The target is a Pseudomonas HigB family toxin from a type II toxin-antitoxin system.

Target sequence: MRLIGREKLTPLQGKGDRAEKWLRGWVAEIISAHWKQPADVNEQFPNSSLKGDGVFHFPVESCGVAIQLMIAFPQGVALITDLISEDKHEH

Starting nanobody, numbered sequentially along the chain: QVQLQESGGGLVQAGGSLRLSCAASGRTSSIWSMGWFRQAPGKEREFVAAIILIFGSTKYVDSVKGRFTISRDNSKNTVYLEMNSLKPEDTAVYYCGASRRKTYDVDKPEVYDYWGQGTQVTVSS

Backbone model:
Amino acid sequence: MRLIGREKLTPLQGKGDRAEKWLRGWVAEIISAHWKQPADVNEQFPNSSLKGDGVFHFPVESCGVAIQLMIAFPQGVALITDLISEDKHEH
Amino acid sequence: QVQLQESGGGLVQAGGSLRLSCAASGRTSSIWSMGWFRQAPGKEREFVAAIILIFGSTKYVDSVKGRFTISRDNSKNTVYLEMNSLKPEDTAVYYCGASRRKTYDVDKPEVYDYWGQGTQVTVSS
């Protein structure tokens, strides 16, 4: 996939070595991926969530944040749009 | 080498509706986004709405959310701005912009490479 909007990841790069290692792996996996349909995304990233219309959330390990990625499958383009706060209530 | 032509402006009473059109011509195959900006007398050009053509993803300034809708035709060379519940403060010259820059930051006027000549929208009280 052609990955666009990597500058949106800047807030995560100071969050520690585990997050930065996960991000490097995540970026590498997306750039190398040949996703043709939404199911291909979840097969490669089982913890990803489809939000509709080619929009996916990818939880970032230990950060309480998910990356929002918008995918145009016919064009092979993936756009990072936002970082989403994941509020977990303890129970 | 992209030309933009706005149409659909005019005079309307408060609470009324207008539909603006922007037709792109020339070398249109590499356009990433199209947007609407407006400029009232004595003010700077302000973002109104934009669409990223490949995704159909839209952005709006808060003051028009729920009242204005940006859309595209099947060719993706024409965009529309449907303006409902118009207010006197919506009075401005509306400009269409087009950008080749592959970005999500389509609400920024500096991203746009091509501009139309504008269409006047006047909302009377």
């Amino acid at each position: 996939m052609r990955l666009i909007g990597r500058e949106k990841l800047t807030p995560l790069q100071g969050k520690g070595d585990r997050a930065e290692k996960w991000l490097r792996g995540w970026v590498a996996e997306i750039i190398s991926a040949h996703w043709k349909q939404p199911a291909d995304v979840n097969e490669q990233f089982p913890n990803s969530s489809l939000k509709g219309d080619g929009v996916f959330h990818f939880p970032v390990e230990s950060c309480g944040v998910a990356i929002q990625l918008m995918i145009a499958f016919p064009q092979g383009v993936a756009l990072i749009t936002d970082l989403i706060s994941e509020d977990k209530h303890e129970h | 080498q992209v030309q933009l032509q706005e149409s659909g402006g005019g005079l309307v009473q408060a609470g009324g509706s207008l539909r603006l059109s922007c037709a792109a011509s020339g070398r249109t195959s590499s356009i990433w986004s199209m947007g609407w900006f407006r400029q009232a007398p004595g003010k700077e050009r302000e973002f109104v709405a934009a669409i990223i053509l490949i995704f159909g993803s839209t952005k709006y300034v808060d003051s028009v959310k729920g009242r204005f809708t940006i859309s595209r035709d099947n060719s993706k060379n024409t965009v529309y701005l449907e303006m409902n519940s118009l207010k006197p403060e919506d009075t401005a010259v509306y400009y269409c912009g087009a950008s080749r820059r592959k970005t999500y930051d389509v609400d920024k006027p500096e991203v746009y490479d091509y501009w139309g000549q504008g269409t006047q929208v006047t909302v009377s009280s």

All the structures and binding effects described here are computed, not measured.

## Mutant 1: Aromatics in two loops

Ile52Phe/Ile54Phe/Asp105Trp ranks far lower than the starting design. In the nanobody's CDR2 loop, Ile54 originally rests against the target's Ala72, Gln75 and Val77, while Ile52 grazes target Leu79. In CDR3, Asp105 forms a salt bridge with target Lys8. The mutant has no reliable predicted pose. Added bulk and a lost charge are both plausible causes, and the starting design remains the running best.

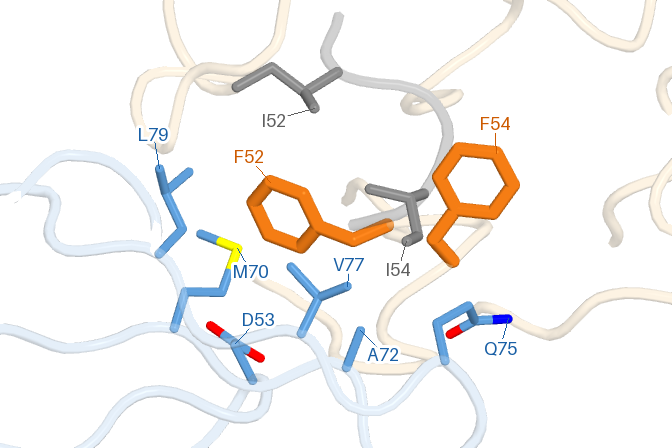
Ile54Phe and Ile52Phe near target Ala72, Gln75, Val77 and Leu79, with old side chains in gray, new ones in orange and target residues in blue. Each close-up shows one of several predicted models, with close polar atoms joined by dashes; the text follows the consensus of the predictions, so the two can differ.

## Mutant 2: Amides in CDR2

With Ile52Leu/Phe55Gln/Ser57Asn, predicted binding is much weaker. The binder's Phe55 normally covers a hydrophobic patch made of target Met70, Ile71, Ala72 and Leu79, and its neighbor Ser57 also meets Met70. A polar glutamine is probably a poor substitute for the ring on such a surface, though with no dependable pose the swaps cannot be judged separately.

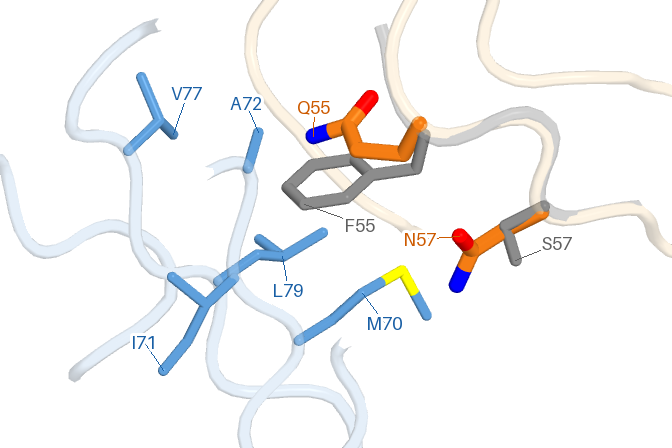
Phe55Gln and Ser57Asn, overlaid on the earlier pose beside target Met70, Ile71, Ala72 and Leu79.

## Mutant 3: Similar chemistry, different shapes

Ile52Leu/Phe55Met/Asp105Glu also ranks far lower. Binder positions 52 and 55 stay hydrophobic, and position 105 keeps the negative charge that pairs with target Lys8, yet the nanobody can no longer be placed with confidence. This suggests that shape or reach matters, beyond chemical class, at one or more of these positions.

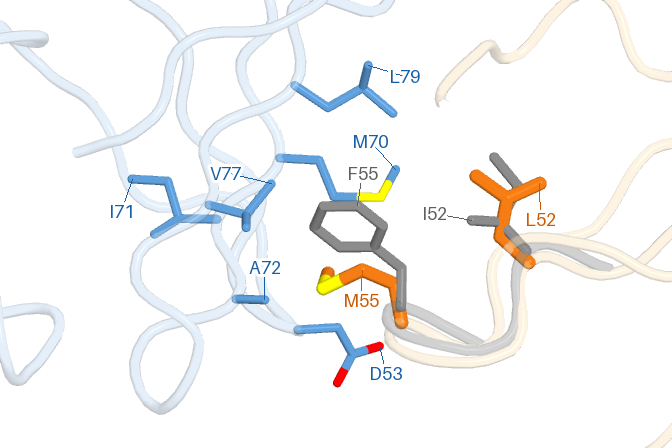
Phe55Met and Ile52Leu, superimposed on the earlier pose near target Met70, Ala72 and Leu79.

## Mutant 4: A methyl group and a charge reversal

Ser57Thr/Lys102Glu gives stronger predicted binding. The binder's Lys102, in CDR3, lies against target Ile4 but puts its positive charge near target Arg2. Glu102 keeps the Ile4 contact and forms a salt bridge with that arginine. Binder Thr57 meets target Met70 just as serine did. Turning repulsion into attraction is the likelier explanation, although neither swap is tested alone. Both are carried forward in the new running best.

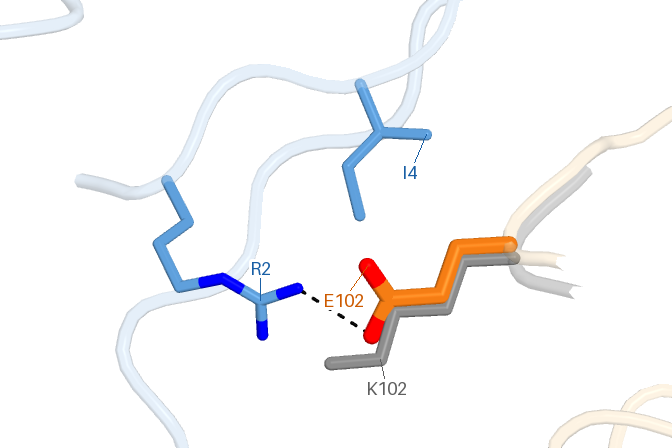
Lys102Glu beside target Arg2 and Ile4.

## Mutant 5: Asparagines in CDR3

Tyr104Asn/Asp105Asn ranks lower than the new running best. Binder Tyr104 lies across target Leu79 and Thr81. Asn104 keeps Leu79 and adds a hydrogen bond to the backbone of target Ile80, but gives up Thr81. Next door, Asn105 loses the salt bridge to target Lys8 and only brushes Glu7. The binder's Trp32 also trades target Leu79 for Val77. The new hydrogen bond apparently cannot make up for the losses.

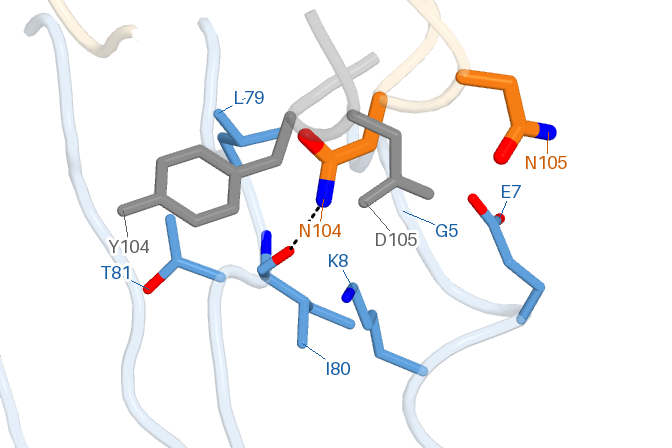
Tyr104Asn and Asp105Asn with target Glu7, Lys8, Leu79, Ile80 and Thr81.

## Mutant 6: Redistributing bulk

For Ile54Leu/Phe55Trp/Tyr104Thr, predicted binding is far weaker. The original binder residues together cover much of the target's surface from Met70 to Thr81, and no convincing complex emerges with their replacements. Tryptophan may be too large for the phenylalanine's site, threonine too short to replace tyrosine, or leucine branched in an awkward place.

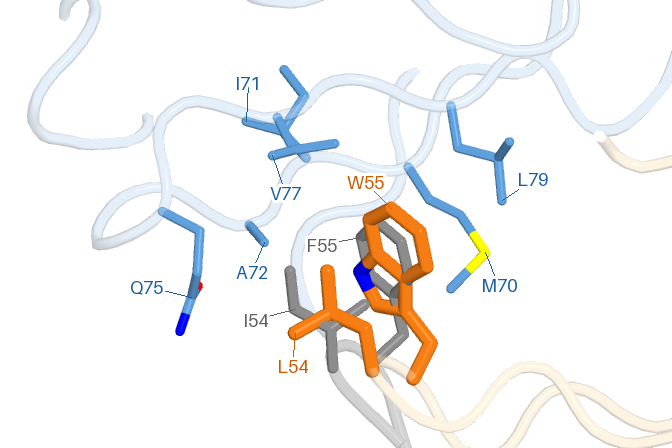
Phe55Trp and Ile54Leu with target Met70, Ala72, Gln75, Val77 and Leu79.

## Mutant 7: A swap in each loop

Ser30Thr/Thr57Ser/Pro109Ile ranks about the same, so the running best stays. Binder positions 30 and 109 have no lasting contact with the target before or after, and position 57 touches target Met70 either way. The binder's Ile54 loses its contacts with target Ala72 and Gln75 at no evident net cost. That serine can return at 57 fits the idea that Glu102 drove the earlier gain.

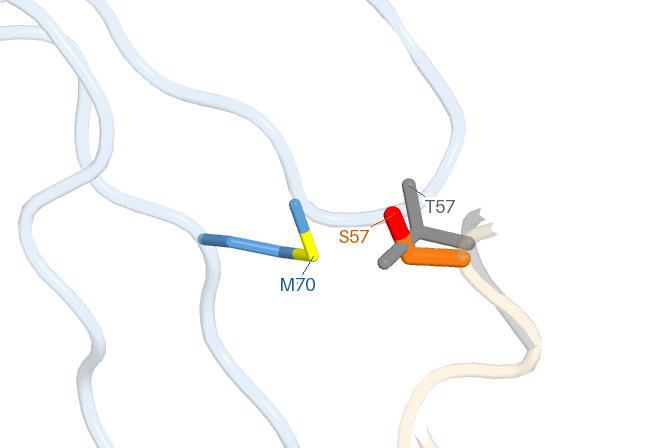
Thr57Ser next to target Met70.

## Mutant 8: Moving the rings around

Phe55Leu/Glu102Tyr/Tyr104Phe makes predicted binding much weaker. The binder gives up its ring on the target's Met70 patch, its negative charge beside target Arg2 and the hydroxyl of the tyrosine lying over target Leu79 and Thr81. Any of these could matter, and there is no trustworthy pose to show which matters most.

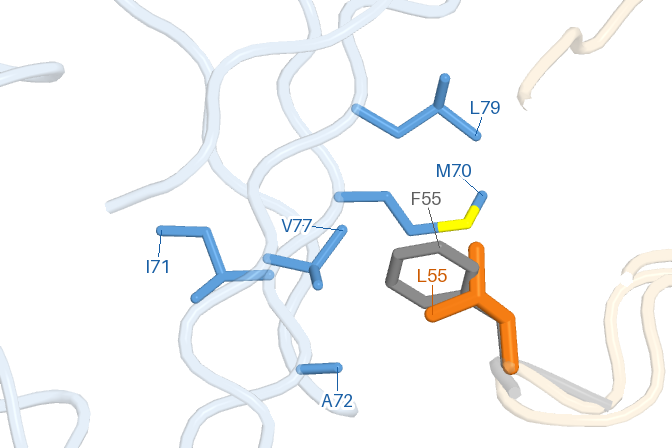
Phe55Leu, placed on the earlier pose among target Met70, Ile71, Ala72, Val77 and Leu79.

## Mutant 9: Hydroxyls and a lysine

Ile54Thr/Phe55Lys/Asp105Ser ranks far below the running best. The binder's hydrophobic pair in CDR2 becomes polar and charged, and serine cannot form a salt bridge with target Lys8. No clear binding mode is predicted. Holding a lysine against nonpolar residues would mean stripping water from its charge with little in return, which may be part of the problem.

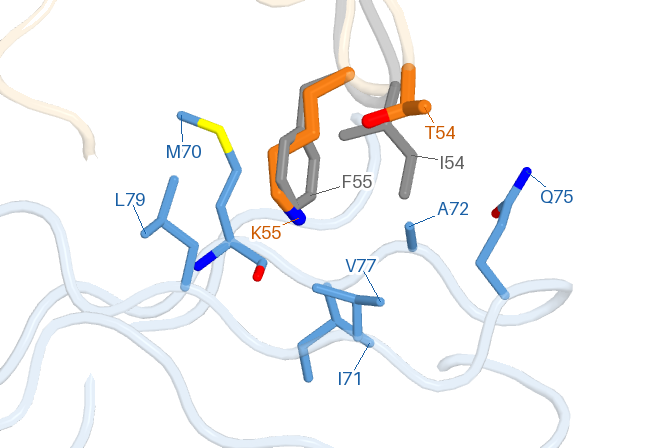
Phe55Lys and Ile54Thr, overlaid on the earlier pose near target Met70, Ala72, Gln75 and Val77.

## Mutant 10: Changing the charge of CDR3

Predicted binding is far weaker for Glu102Asn/Tyr104Arg/Asp105Tyr. These swaps remove the acidic partners of target Arg2 and Lys8 and put a positive charge where the binder's tyrosine met target Leu79 and Thr81. The new contacts are too uncertain to describe, but a more positive loop seems a poor match for this basic part of the target.

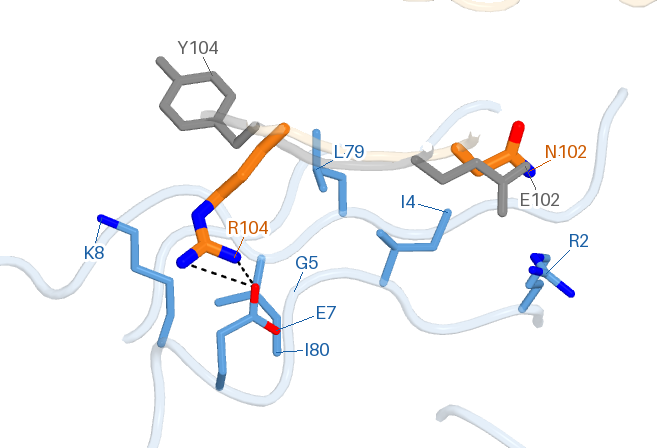
Tyr104Arg and Glu102Asn with target Arg2, Ile4, Lys8 and Leu79.

## Mutant 11: Tyrosine at 54, phenylalanine at 104

Ile54Tyr/Tyr104Phe ranks much lower. A large ring replaces the binder's compact isoleucine beside target Ala72, Gln75 and Val77, while position 104 loses only its hydroxyl. The complex is no longer predicted reliably. Crowding at 54 is a tempting explanation, but Tyr104Phe also appears in mutant 8, so that small change cannot be assumed harmless.

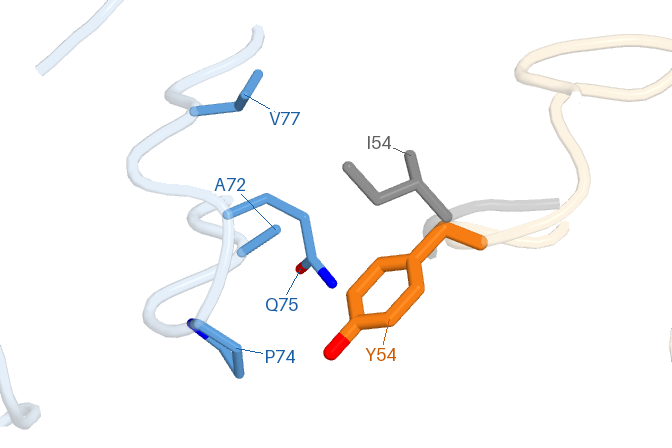
Ile54Tyr beside target Ala72, Pro74, Gln75 and Val77.

## Mutant 12: Arginine at 104

On its own, Tyr104Arg leaves predicted binding far weaker. Replacing the binder's ring over target Leu79 and Thr81 with arginine is enough to lose a credible pose, even with both acidic neighbors in place. A flexible, charged side chain probably covers the leucine poorly, and it may also be repelled by the target's nearby Lys8.

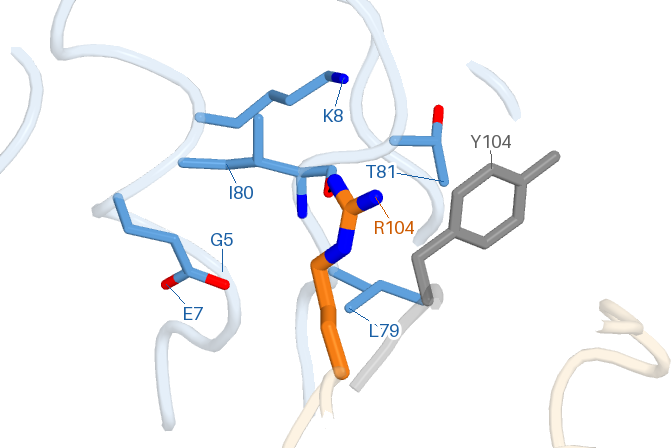
Tyr104Arg with target Glu7, Lys8, Leu79 and Thr81.

## Mutant 13: Alanine at 54

Ile54Ala ranks far lower. Where the binder's isoleucine reaches target Ala72, Gln75 and Val77, alanine makes only a glancing contact with Gln75. This single swap points to a need for enough hydrophobic bulk at 54. Since mutant 7 loses the Ala72 and Gln75 contacts with little effect, Val77 may be the partner that matters most.

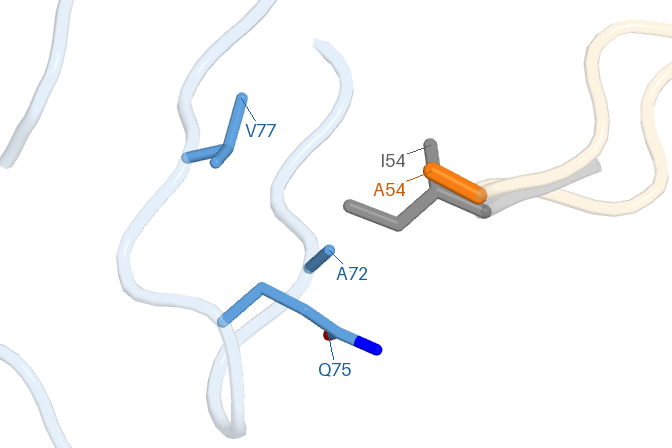
Ile54Ala facing target Ala72, Gln75 and Val77.

## Mutant 14: Methionine, tyrosine and leucine

With Ile54Met/Glu102Tyr/Tyr104Leu, predicted binding is weaker. Binder Met54 keeps the isoleucine's partners, and Tyr102 leans on target Arg2 and Ile4 without a salt bridge. Leu104 holds on to target Leu79 but trades Thr81 for Gly5 and Lys8. The binder's Asp105, though unchanged, loses its bridge to Lys8. Plenty of contact survives, so the missing charge pairs are a reasonable suspect.

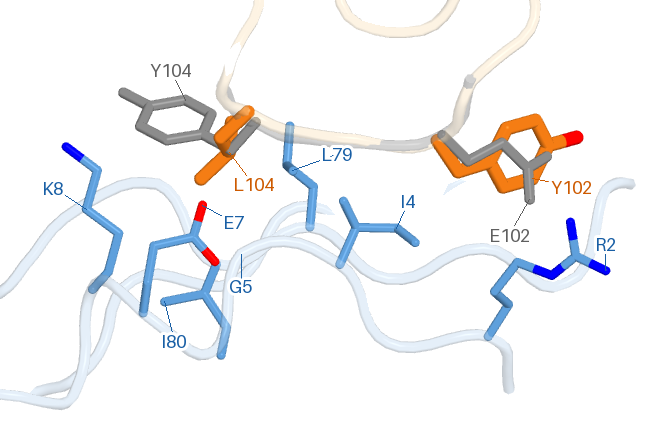
Tyr104Leu and Glu102Tyr near target Arg2, Ile4, Lys8 and Leu79, with the old binder overlaid on the new pose.

## Mutant 15: Isoleucine at 111

Val111Ile ranks higher and joins Ser57Thr/Lys102Glu in the running best. Neither valine nor isoleucine at this CDR3 position touches the target consistently, so the contacts do not explain the gain. The extra carbon might help support the loop from within the nanobody, but that is conjecture.

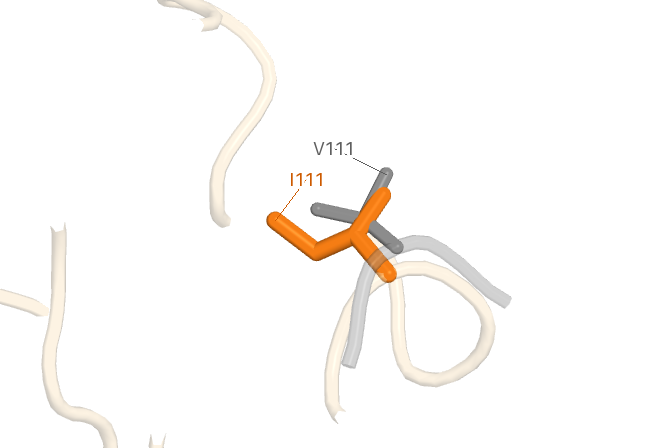
Val111Ile, with no target residue near enough to show.

## Mutant 16: Lysine at 32, methionine at 55

Trp32Lys/Phe55Met has much weaker predicted binding. In the running best, Trp32 of CDR1 spans target Ile4 and Leu79, while binder Phe55 covers target Met70, Ile71, Ala72, Val77 and Leu79. With flexible chains replacing both rings, one of them charged, the nanobody finds no convincing position. Lost hydrophobic coverage is a likely cause, though each swap's share is unknown.

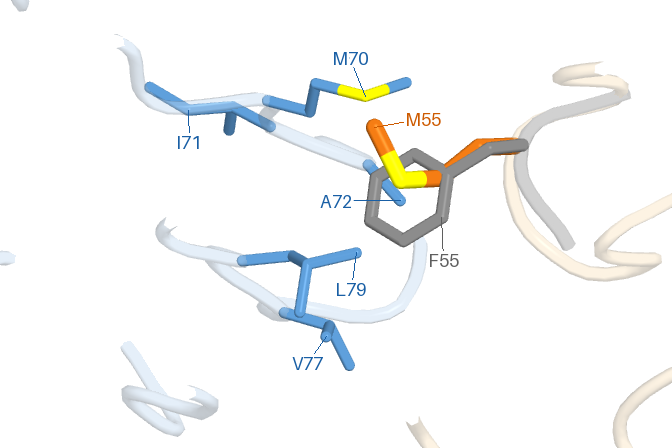
Phe55Met, superimposed on the earlier pose with target Met70, Ile71, Ala72, Val77 and Leu79.

## Mutant 17: Glutamine at 105

Asp105Gln ranks far lower than the running best. The binder's aspartate forms a salt bridge with target Lys8, whereas the neutral glutamine merely skims it. With no other swap involved, this is the clearest sign that the charge pair matters. Glutamine is also longer, however, so fit may contribute alongside charge.

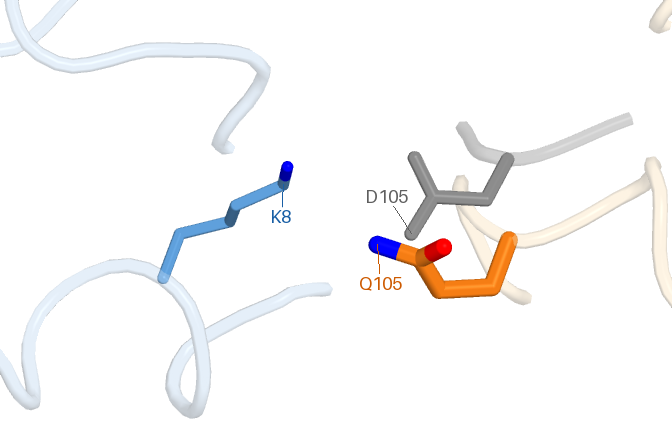
Asp105Gln beside target Lys8.

## Mutant 18: Aliphatic swaps across the loops

Ile31Leu/Thr57Ala/Pro109Ile makes predicted binding stronger, and all three swaps enter the running best. Binder Ala57 still sits against target Met70, so that contact needs no hydroxyl. Positions 31 and 109 have no persistent target partner in either design. The contacts offer no clear reason for the gain, and no single swap can claim it.

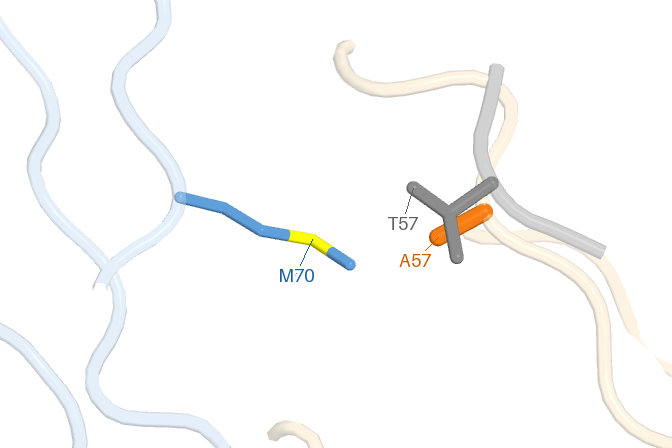
Thr57Ala next to target Met70.

## Mutant 19: Arginine at 104 in a new background

Tyr104Arg, now made in the updated running best, again ranks far lower. The binder's tyrosine still lies over target Leu79 and Thr81, and arginine again leaves the pose unresolved. The gains made elsewhere do not rescue it, which supports a local mismatch between arginine and this surface.

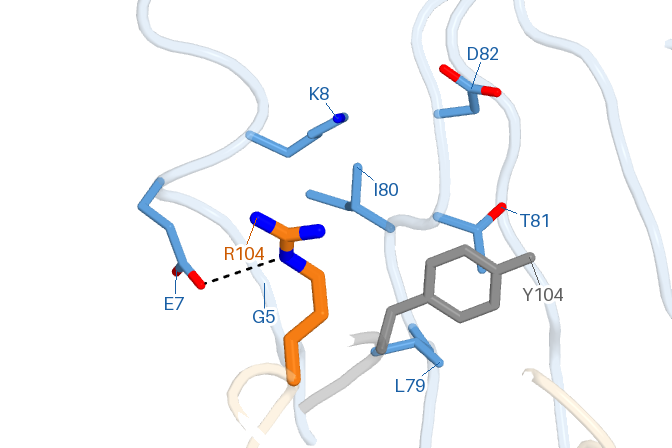
Tyr104Arg with target Lys8, Leu79, Thr81 and Asp82.

## What this target wants

The best design overall is mutant 18, which carries Ile31Leu/Ser57Ala/Lys102Glu/Pro109Ile/Val111Ile relative to the start. It ranks far higher than the starting nanobody, and its interface is predicted with confidence.

Final sequence: QVQLQESGGGLVQAGGSLRLSCAASGRTSSLWSMGWFRQAPGKEREFVAAIILIFGATKYVDSVKGRFTISRDNSKNTVYLEMNSLKPEDTAVYYCGASRRETYDVDKIEIYDYWGQGTQVTVSS

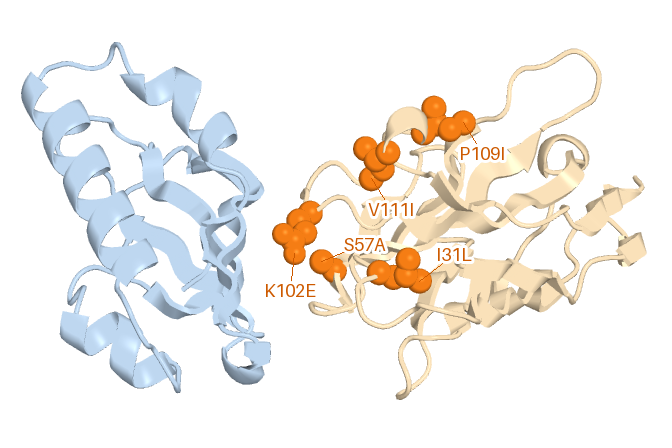
The final complex, with the target in pale blue, the binder in pale orange and side chains that differ from the start as orange spheres.

The predictions favor a binder that covers the target's hydrophobic strands with well-fitted side chains. Binder Phe55 lies on the patch around Met70 and Leu79, Ile54 on Val77, Trp32 across Ile4 and Leu79, and Tyr104 over Leu79 and Thr81. Single swaps support a medium-sized hydrophobic residue at 54 and tyrosine over arginine at 104. The case for rings at 32 and 55 rests on contacts and combined swaps.

Beside that surface, the predictions favor acidic residues facing the target's positive charges: Glu102 for Arg2 and Asp105 for Lys8. A small side chain suffices at binder position 57, and positions without steady contact can offer gains that are harder to explain.

They disfavor shrinking binder position 54 to alanine, putting positive charge at 102 or 104, and neutralizing Asp105. Even mild-looking swaps at the main contacts deserve caution, as every mutant that replaces Ile54, Phe55, Tyr104 or Asp105 has weaker predicted binding.